The target is a RelE/StbE family addiction module toxin from Actinomycetes.

Target sequence: MIVKFEKQFQADLKKIVRAQPAIKEELQELILVITELGRIPESYDPHLLTNARGNYTGYWGLHLQEGRFDVIAVHYQNDSELIRFIRIGSHQELFQGKQL

Starting binder: QRTIREIIEALVDGAFPELIRRAARKAGIPLSPELERRMQRHLLRKLLAFVQRLKAAGGEDLSRAELQRRFARFLVDAADRGALPDIRRLARQ

Computed backbone of the complex, before any changes:
């Protein structure tokens, strides 16, 4: 399983790591678990995104920080061997406050 | 190594849920979905650290039987010495 980070994800991450440095280590752990297991474990609560305007409809979101803070990583897998991370942030930042 | 992946899968999908349920019962703590996710993430972090150390020590060259013994010890240590105080701590966060 190959993990790729899109350019916008990297920009999002740079901002959020300033406020929450632990997210960087958590992402490193997530990469390792995806590499070792070949999938995202259920403990990250991966779920299909369905918003009213379709901005991220068809993409998946997972929760970092065990859901203690509003940190969602938006990802997409169209290929069994590649997962792409698109965005990371809060519901407010990613969906303009819209709930999934 | 496929053997290591197979053992990790069995721990994550099978052993961890049972270990967590048992620890919650023993602690007398209700096992909410949130608490279960926190415990799974905690155990996964321990497992990944163990796997990294194992591979750094040349563990990918070990026989299937030796790998099974090493992971069985990891699971016993996680269950016997860690799970009860860990679930109590995580329930308070």
């Amino acid at each position: 399983m190959i993990v790729k980070f899109e350019k916008q994800f990297q920009a999002d991450l740079k901002k959020i790591v300033r406020a929450q440095p632990a997210i960087k280590e958590e992402l490193q752990e997530l990469i390792l678990v995806i590499t070792e297991l070949g999938r995202i474990p259920e403990s990250y609560d991966p779920h299909l995104l369905t918003n009213a305007r379709g901005n991220y409809t068809g993409y998946w979101g997972l929760h970092l920080q065990e859901g203690r803070f509003d940190v969602i990583a938006v990802h997409y897998q169209n290929d069994s061997e590649l997962i792409r991370f698109i965005r990371i942030g809060s519901h407010q930042e990613l969906f303009q406050g819209k709930q999934l | 190594q496929r053997t290591i992946r197979e053992i990790i899968e069995a721990l994550v999908d099978g052993a961890f849920p049972e270990l967590i349920r048992r620890a919650a019962r023993k602690a007398g703590i209700p096992l909410s979905p949130e608490l279960e996710r926190r415990m799974q993430r905690h155990l996964l972090r321990k497992l990944l650290a163990f796997v990294q150390r194992l591979k750094a020590a040349g563990g990918e060259d070990l026989s299937r039987a030796e790998l099974q013994r090493r992971f069985a010890r990891f699971l016993v240590d996680a269950a016997d010495r860690g799970a009860l105080p860990d679930i109590r701590r995580l329930a308070r966060q």

All structures and binding effects here are model predictions, so experiments might show something different.

Q: Rank the binder with R to H at position 5 and R to E at position 38 against the reference, the best design so far. Which is predicted to bind more strongly?

A: The reference, here the starting design. Its R5 hydrogen bonds to the backbone of target T35 and E36, and its R38 lies against target E66 and R68. The variant cannot be placed reliably, and neither mutation can be blamed alone.

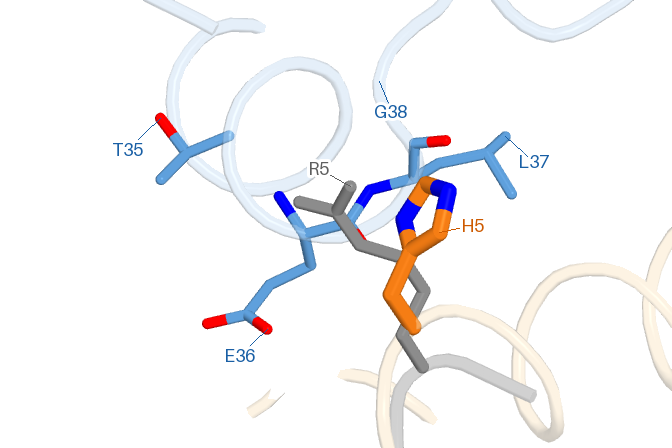
R to H at position 5 near target T35 to G38, with the old side chain gray, the new one orange and target residues blue. Only one of the repeated predictions is pictured each time, with dashes for its possible hydrogen bonds; a bond that most other predictions lack is treated as absent in the text.

Q: Does predicted binding survive R to F at position 5, R to D at 38, Q to H at 40 and R to Y at 41 intact?

A: No, it weakens, with no clear binding mode. Binder R41 had a salt bridge to target E26 and a hydrogen bond to Y44, while binder Q40 grazed target S43. Removing three arginines probably suits this acidic surface poorly.

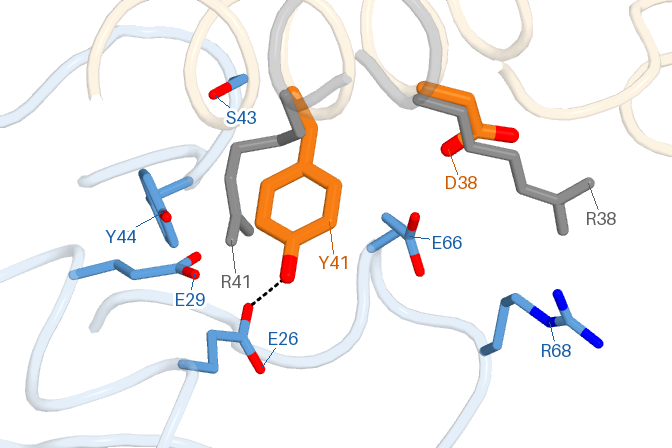
R to Y at position 41 and R to D at 38, near target E26, Y44, E66 and R68.

Q: With R to H at position 5, D to K at 13, R to Q at 38 and Q to T at 93, does the binder retain less predicted affinity than the reference?

A: Yes, it retains less, and its placement is uncertain. Besides losing two arginines, it puts a positive charge where binder D13 paired with target R39, which may repel. Binder Q93 only brushed target R68.

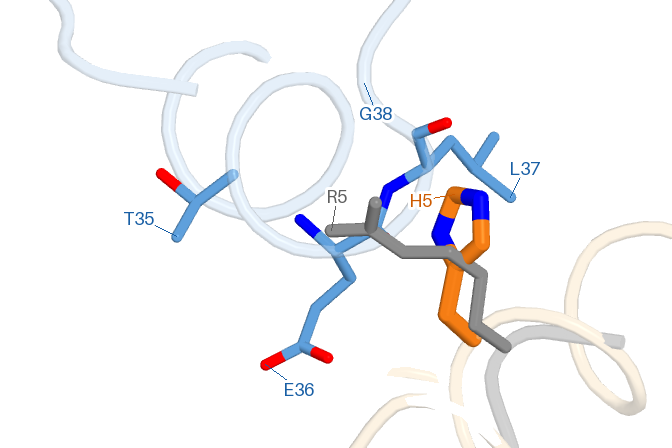
R to H at position 5, near target T35 to G38.

Q: Is R to E at position 5 expected to make binding worse?

A: Yes, worse, with no dependable pose. At this site in the binder's first helix, glutamate cannot donate arginine's hydrogen bonds to the target backbone, and target E36 may repel it.

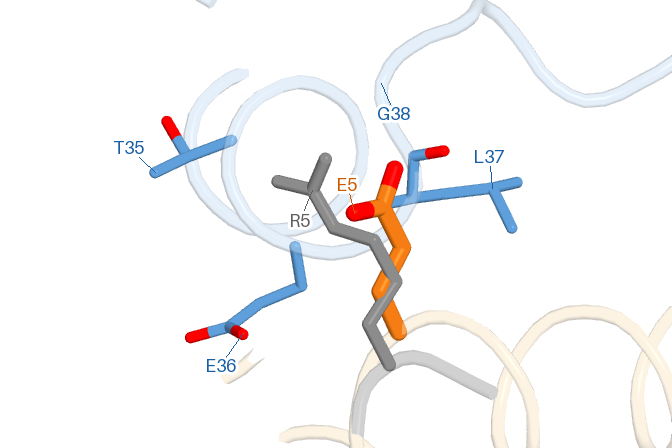
R to E at position 5, near target T35 to G38.

Q: Is the joint effect of R to L at position 5 and L to Y at 48 on predicted affinity positive, negative or null?

A: Negative, and the complex is poorly defined. Binder L48, in the second helix, rests on target L32 and V33, where tyrosine may be too bulky. Losing binder R5 could also explain the result.

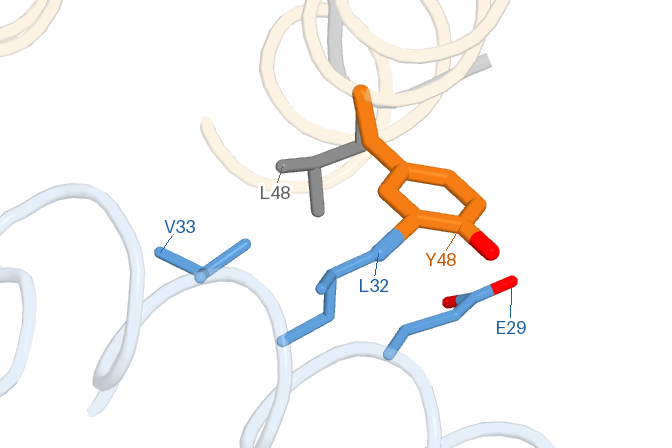
L to Y at position 48, near target E29, L32 and V33.

Q: Does L to I at position 44 strengthen predicted binding?

A: Yes, and this variant becomes the reference. Binder L44 touched target V33, whereas isoleucine also reaches P41, suggesting that its branching fits this nonpolar patch better. Nearby, binder R37 gains a hydrogen bond to the target's E66 backbone, and binder R41 gains a salt bridge to target E29 while losing its packing against S43 and Y44.

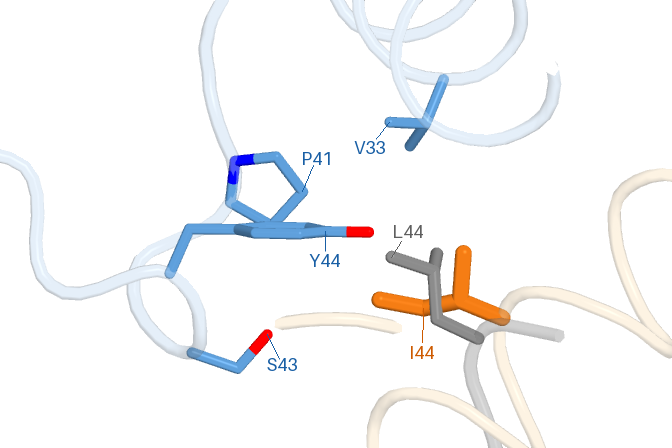
L to I at position 44, near target V33, P41, S43 and Y44.

Q: Rank R to H at position 45 plus Q to W at 52 against the reference. Which is predicted to bind more strongly?

A: The reference, by far. Binder R45 formed salt bridges with target E25 and E29, which the shorter, mostly neutral histidine is unlikely to keep. Binder Q52 skimmed target L32, where tryptophan might crowd. The variant has no reliable pose, and either mutation could be responsible.

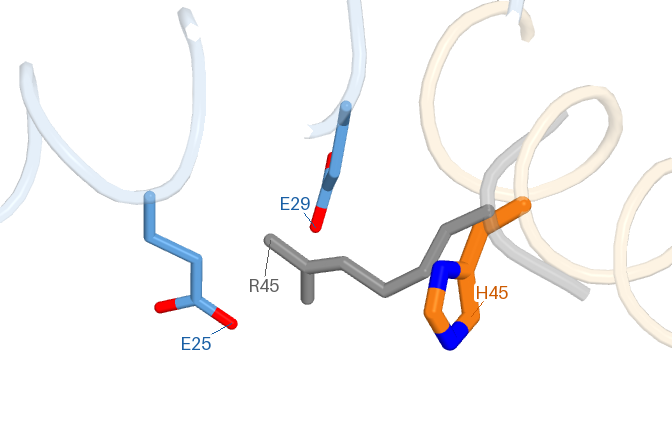
R to H at position 45, near target E25 and E29.

Q: Does predicted binding survive E to Q at position 9 intact?

A: Yes, it is about the same, and the reference stays. The binder loses a salt bridge to target R39 but gains a hydrogen bond to the backbone of target L37, still resting against that residue. The two changes may offset each other.

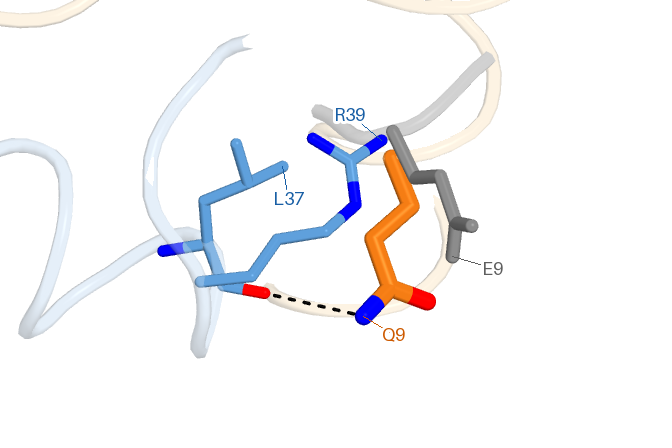
E to Q at position 9, near target L37 and R39.

Q: With Q to D at position 40, does the binder retain less predicted affinity?

A: Yes, it retains less and finds no settled position. Binder Q40 lay against target S43. Aspartate is shorter and brings negative charge toward target E42 and D45, which may be unfavorable.

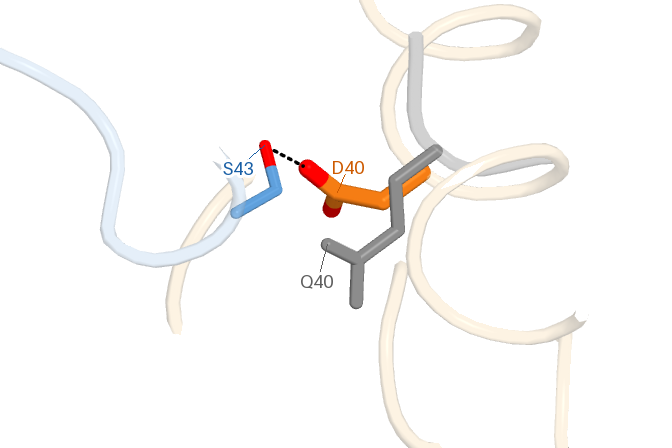
Q to D at position 40, near target S43.

Q: Is E to R at position 34 expected to make binding worse?

A: No, binding is about equal, and the mutation is not kept. Both side chains touch target R68. Arginine adds a hydrogen bond to the target's G67 backbone, perhaps balancing the cost of neighboring positive charges.

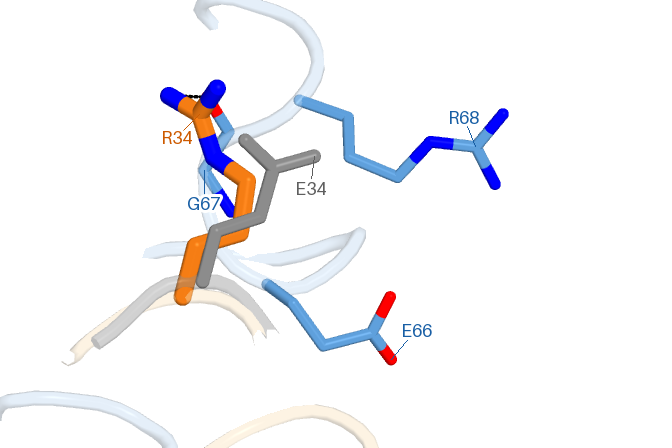
E to R at position 34, near target E66, G67 and R68.

Q: Is the joint effect of R to E at position 5 and Q to A at 40 on predicted affinity positive, negative or null?

A: Strongly negative, with no clear binding mode. Glutamate again removes the binder's hydrogen bond donor for target T35 and E36, and alanine offers less surface to target S43. The losses may add up, though alanine is not tested alone.

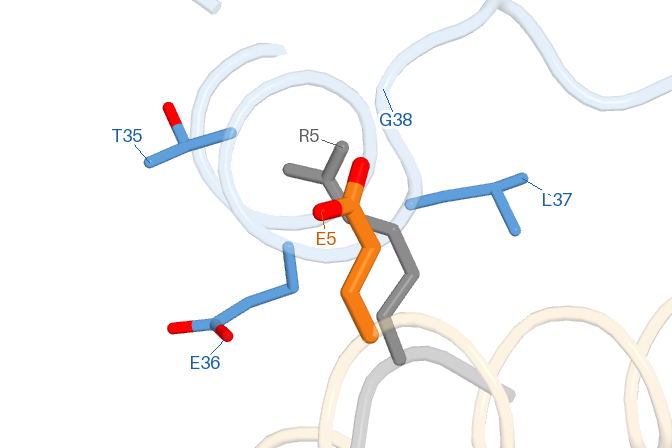
R to E at position 5, near target T35 to G38.

Q: Do E to Q at position 9 and R to L at 41 together strengthen predicted binding?

A: Yes, and both enter the reference. Binder Q9 again hydrogen bonds to the target's L37 backbone. Binder R41 had salt bridges to target E29 and E66 but sat near positive R68, while leucine nestles against target Y44 and E66. Since Q9 alone changed little, the gain probably depends on L41, through nonpolar contact and relief of repulsion.

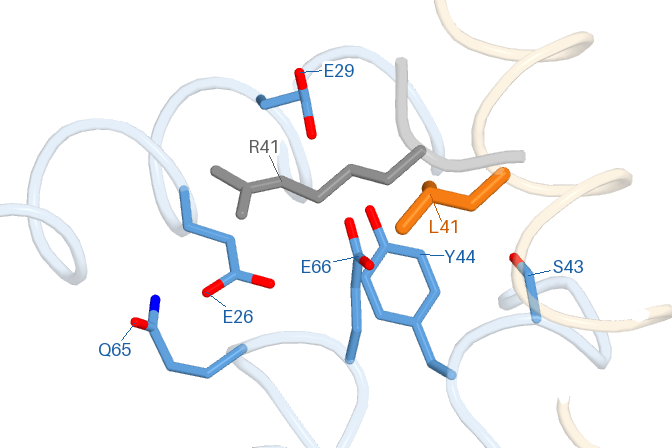
R to L at position 41, near target E26, E29, Y44 and E66.

Q: Rank R to Y at position 37 plus Q to T at 40 against the reference. Which is predicted to bind more strongly?

A: The reference, by a wide margin, and the variant cannot be placed reliably. Binder R37 lay along target E42, S43 and D45, and binder Q40 hydrogen bonded to the S43 backbone. Tyrosine lacks the complementary charge and threonine may be too short, but this step does not separate them.

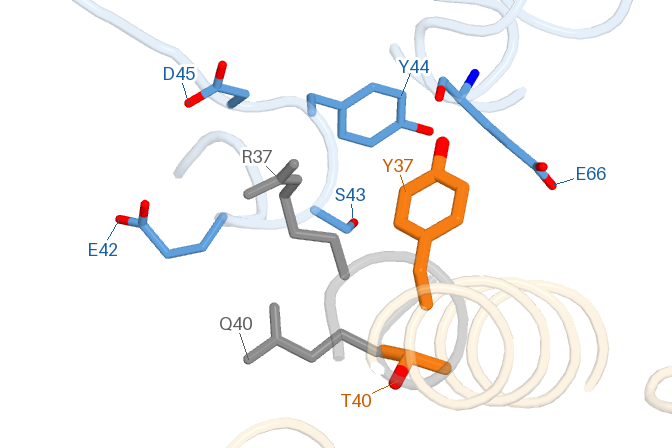
R to Y at position 37 and Q to T at 40, near target E42 to D45.

Q: Does predicted binding survive I to L at position 8 intact?

A: Yes, and it improves, so L8 joins the reference. The side chain's contact shifts from target L37 to E36. These two amino acids are isomers, so shape is the likely cause.

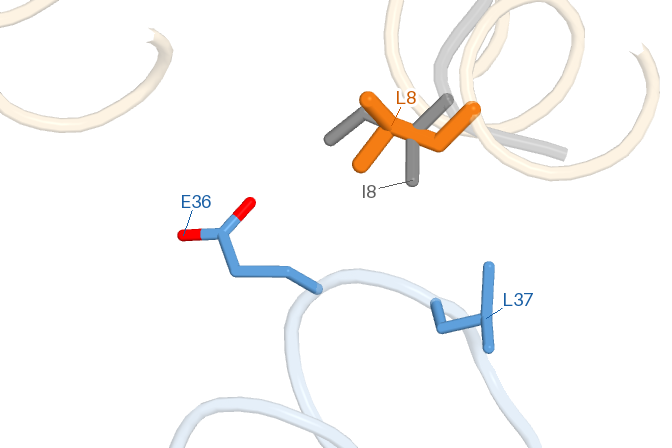
I to L at position 8, near target E36 and L37.

Q: With R to Q at position 5, does the binder retain less predicted affinity?

A: Yes, it retains less. Glutamine still touches target L37 but loses the contact with G38 and the hydrogen bond to the T35 backbone, plausibly a cost of its shorter reach in this design.

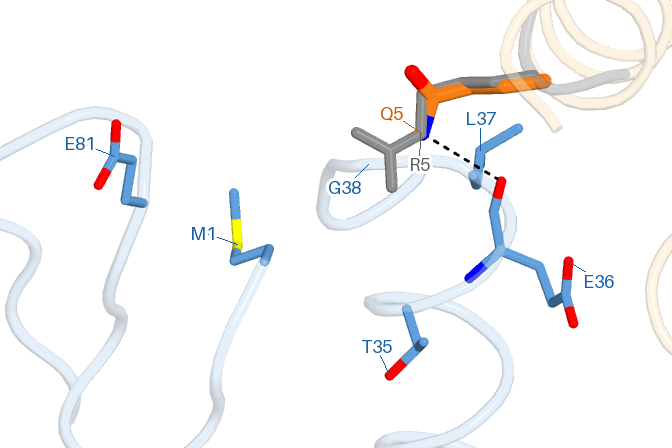
R to Q at position 5, near target T35 to G38.

Q: Is L to M at position 8 expected to make binding worse?

A: Yes, worse, so leucine stays. Methionine also lies against target E36, and binder Q52 even gains a hydrogen bond to that residue. The contacts do not explain the decline.

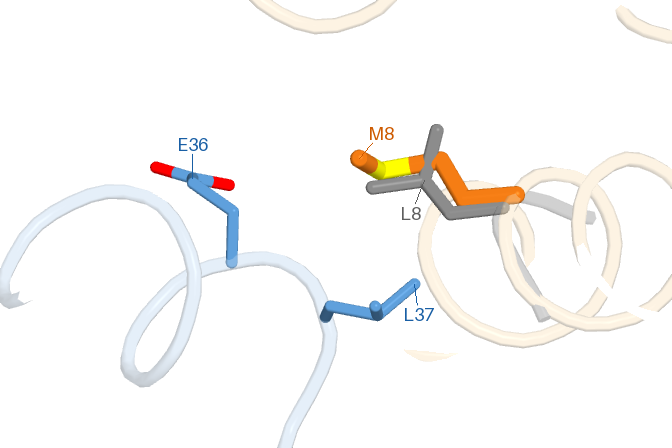
L to M at position 8, near target E36 and L37.

Q: Is the joint effect of Q to S at position 1, R to Q at 5, G to E at 14 and E to R at 34 on predicted affinity positive, negative or null?

A: Positive, and all four are kept, although the contacts do not show why. Binder positions 1 and 14 make no lasting target contact before or after. Binder Q5 again loses the bond to target T35, and binder R34 sits near the like charge of target R68. Tried singly in earlier references, Q5 hurt and R34 changed little. Replacing glycine may stabilize the first helix, but no step isolates that.

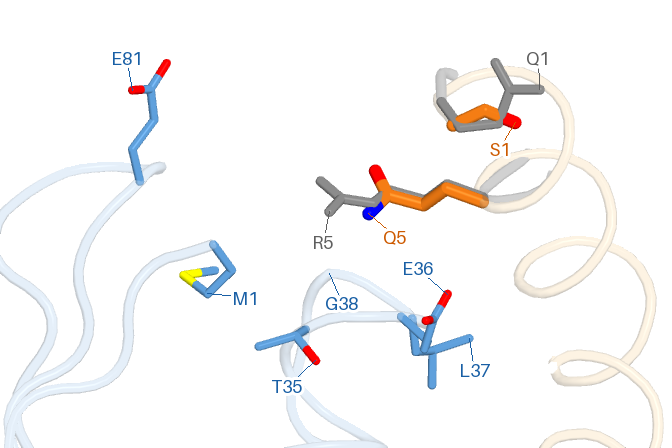
R to Q at position 5 and Q to S at 1, with target M1, T35 to G38 and E81.

Q: Do R to L at position 34 and R to P at 38 strengthen predicted binding?

A: No, it gets much weaker, with no dependable pose. Leucine removes a like charge near target R68, but proline cannot keep the salt bridge from binder R38 to target E66 and may distort the second helix. Their separate effects are unknown.

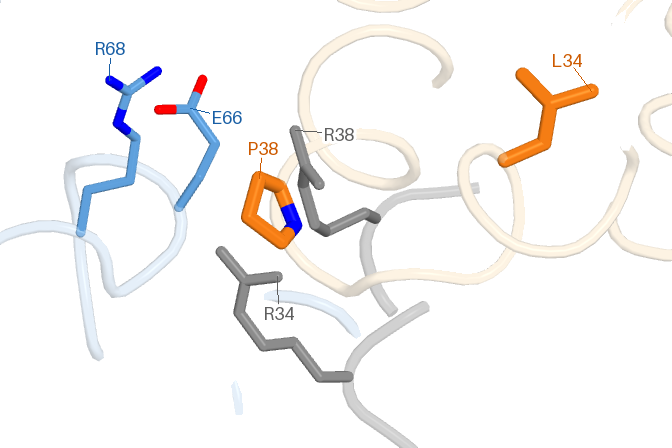
R to P at position 38 and R to L at 34, near target E66 and R68.

The best design, predicted to bind far better than the start, is: SRTIQEILQALVDEAFPELIRRAARKAGIPLSPRLERRMQLHLIRKLLAFVQRLKAAGGEDLSRAELQRRFARFLVDAADRGALPDIRRLARQ

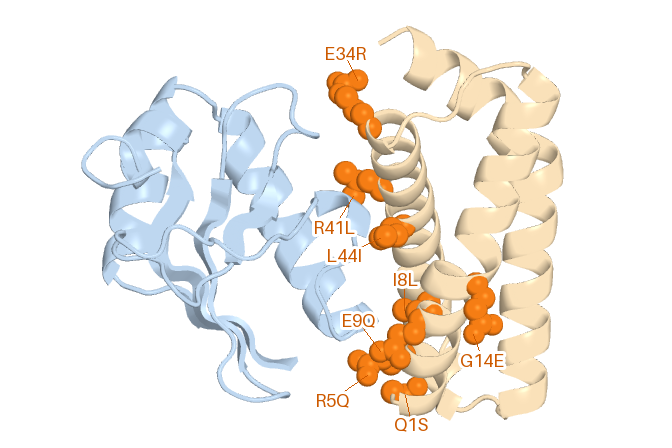
The final complex, with the target pale blue, the binder pale orange and side chains that differ from the start as orange spheres.

The predictions favor a binder with a nonpolar center and a polar, largely positive rim. In the second helix, they favor aliphatic side chains: L41 against target Y44 and E66, I44 against target V33 and P41, and L48 against target L32 and V33. In the first helix, binder L8 and V12 meet target E36 and L37. Shape matters, with isoleucine preferred over leucine at 44, and leucine over isoleucine or methionine at 8.

Around this center, binder R37, R38, R45 and K55 face the target's acidic residues, and binder D13 pairs with target R39, though none of these is tested alone. Binder glutamines 9 and 40 hydrogen bond to the target backbone. Position 5 favors arginine in single mutations, with glutamine succeeding only alongside other changes. The predictions argue against acidic side chains at 5 and 40 and, less directly, against stripping the rim of arginines or placing proline in the second helix.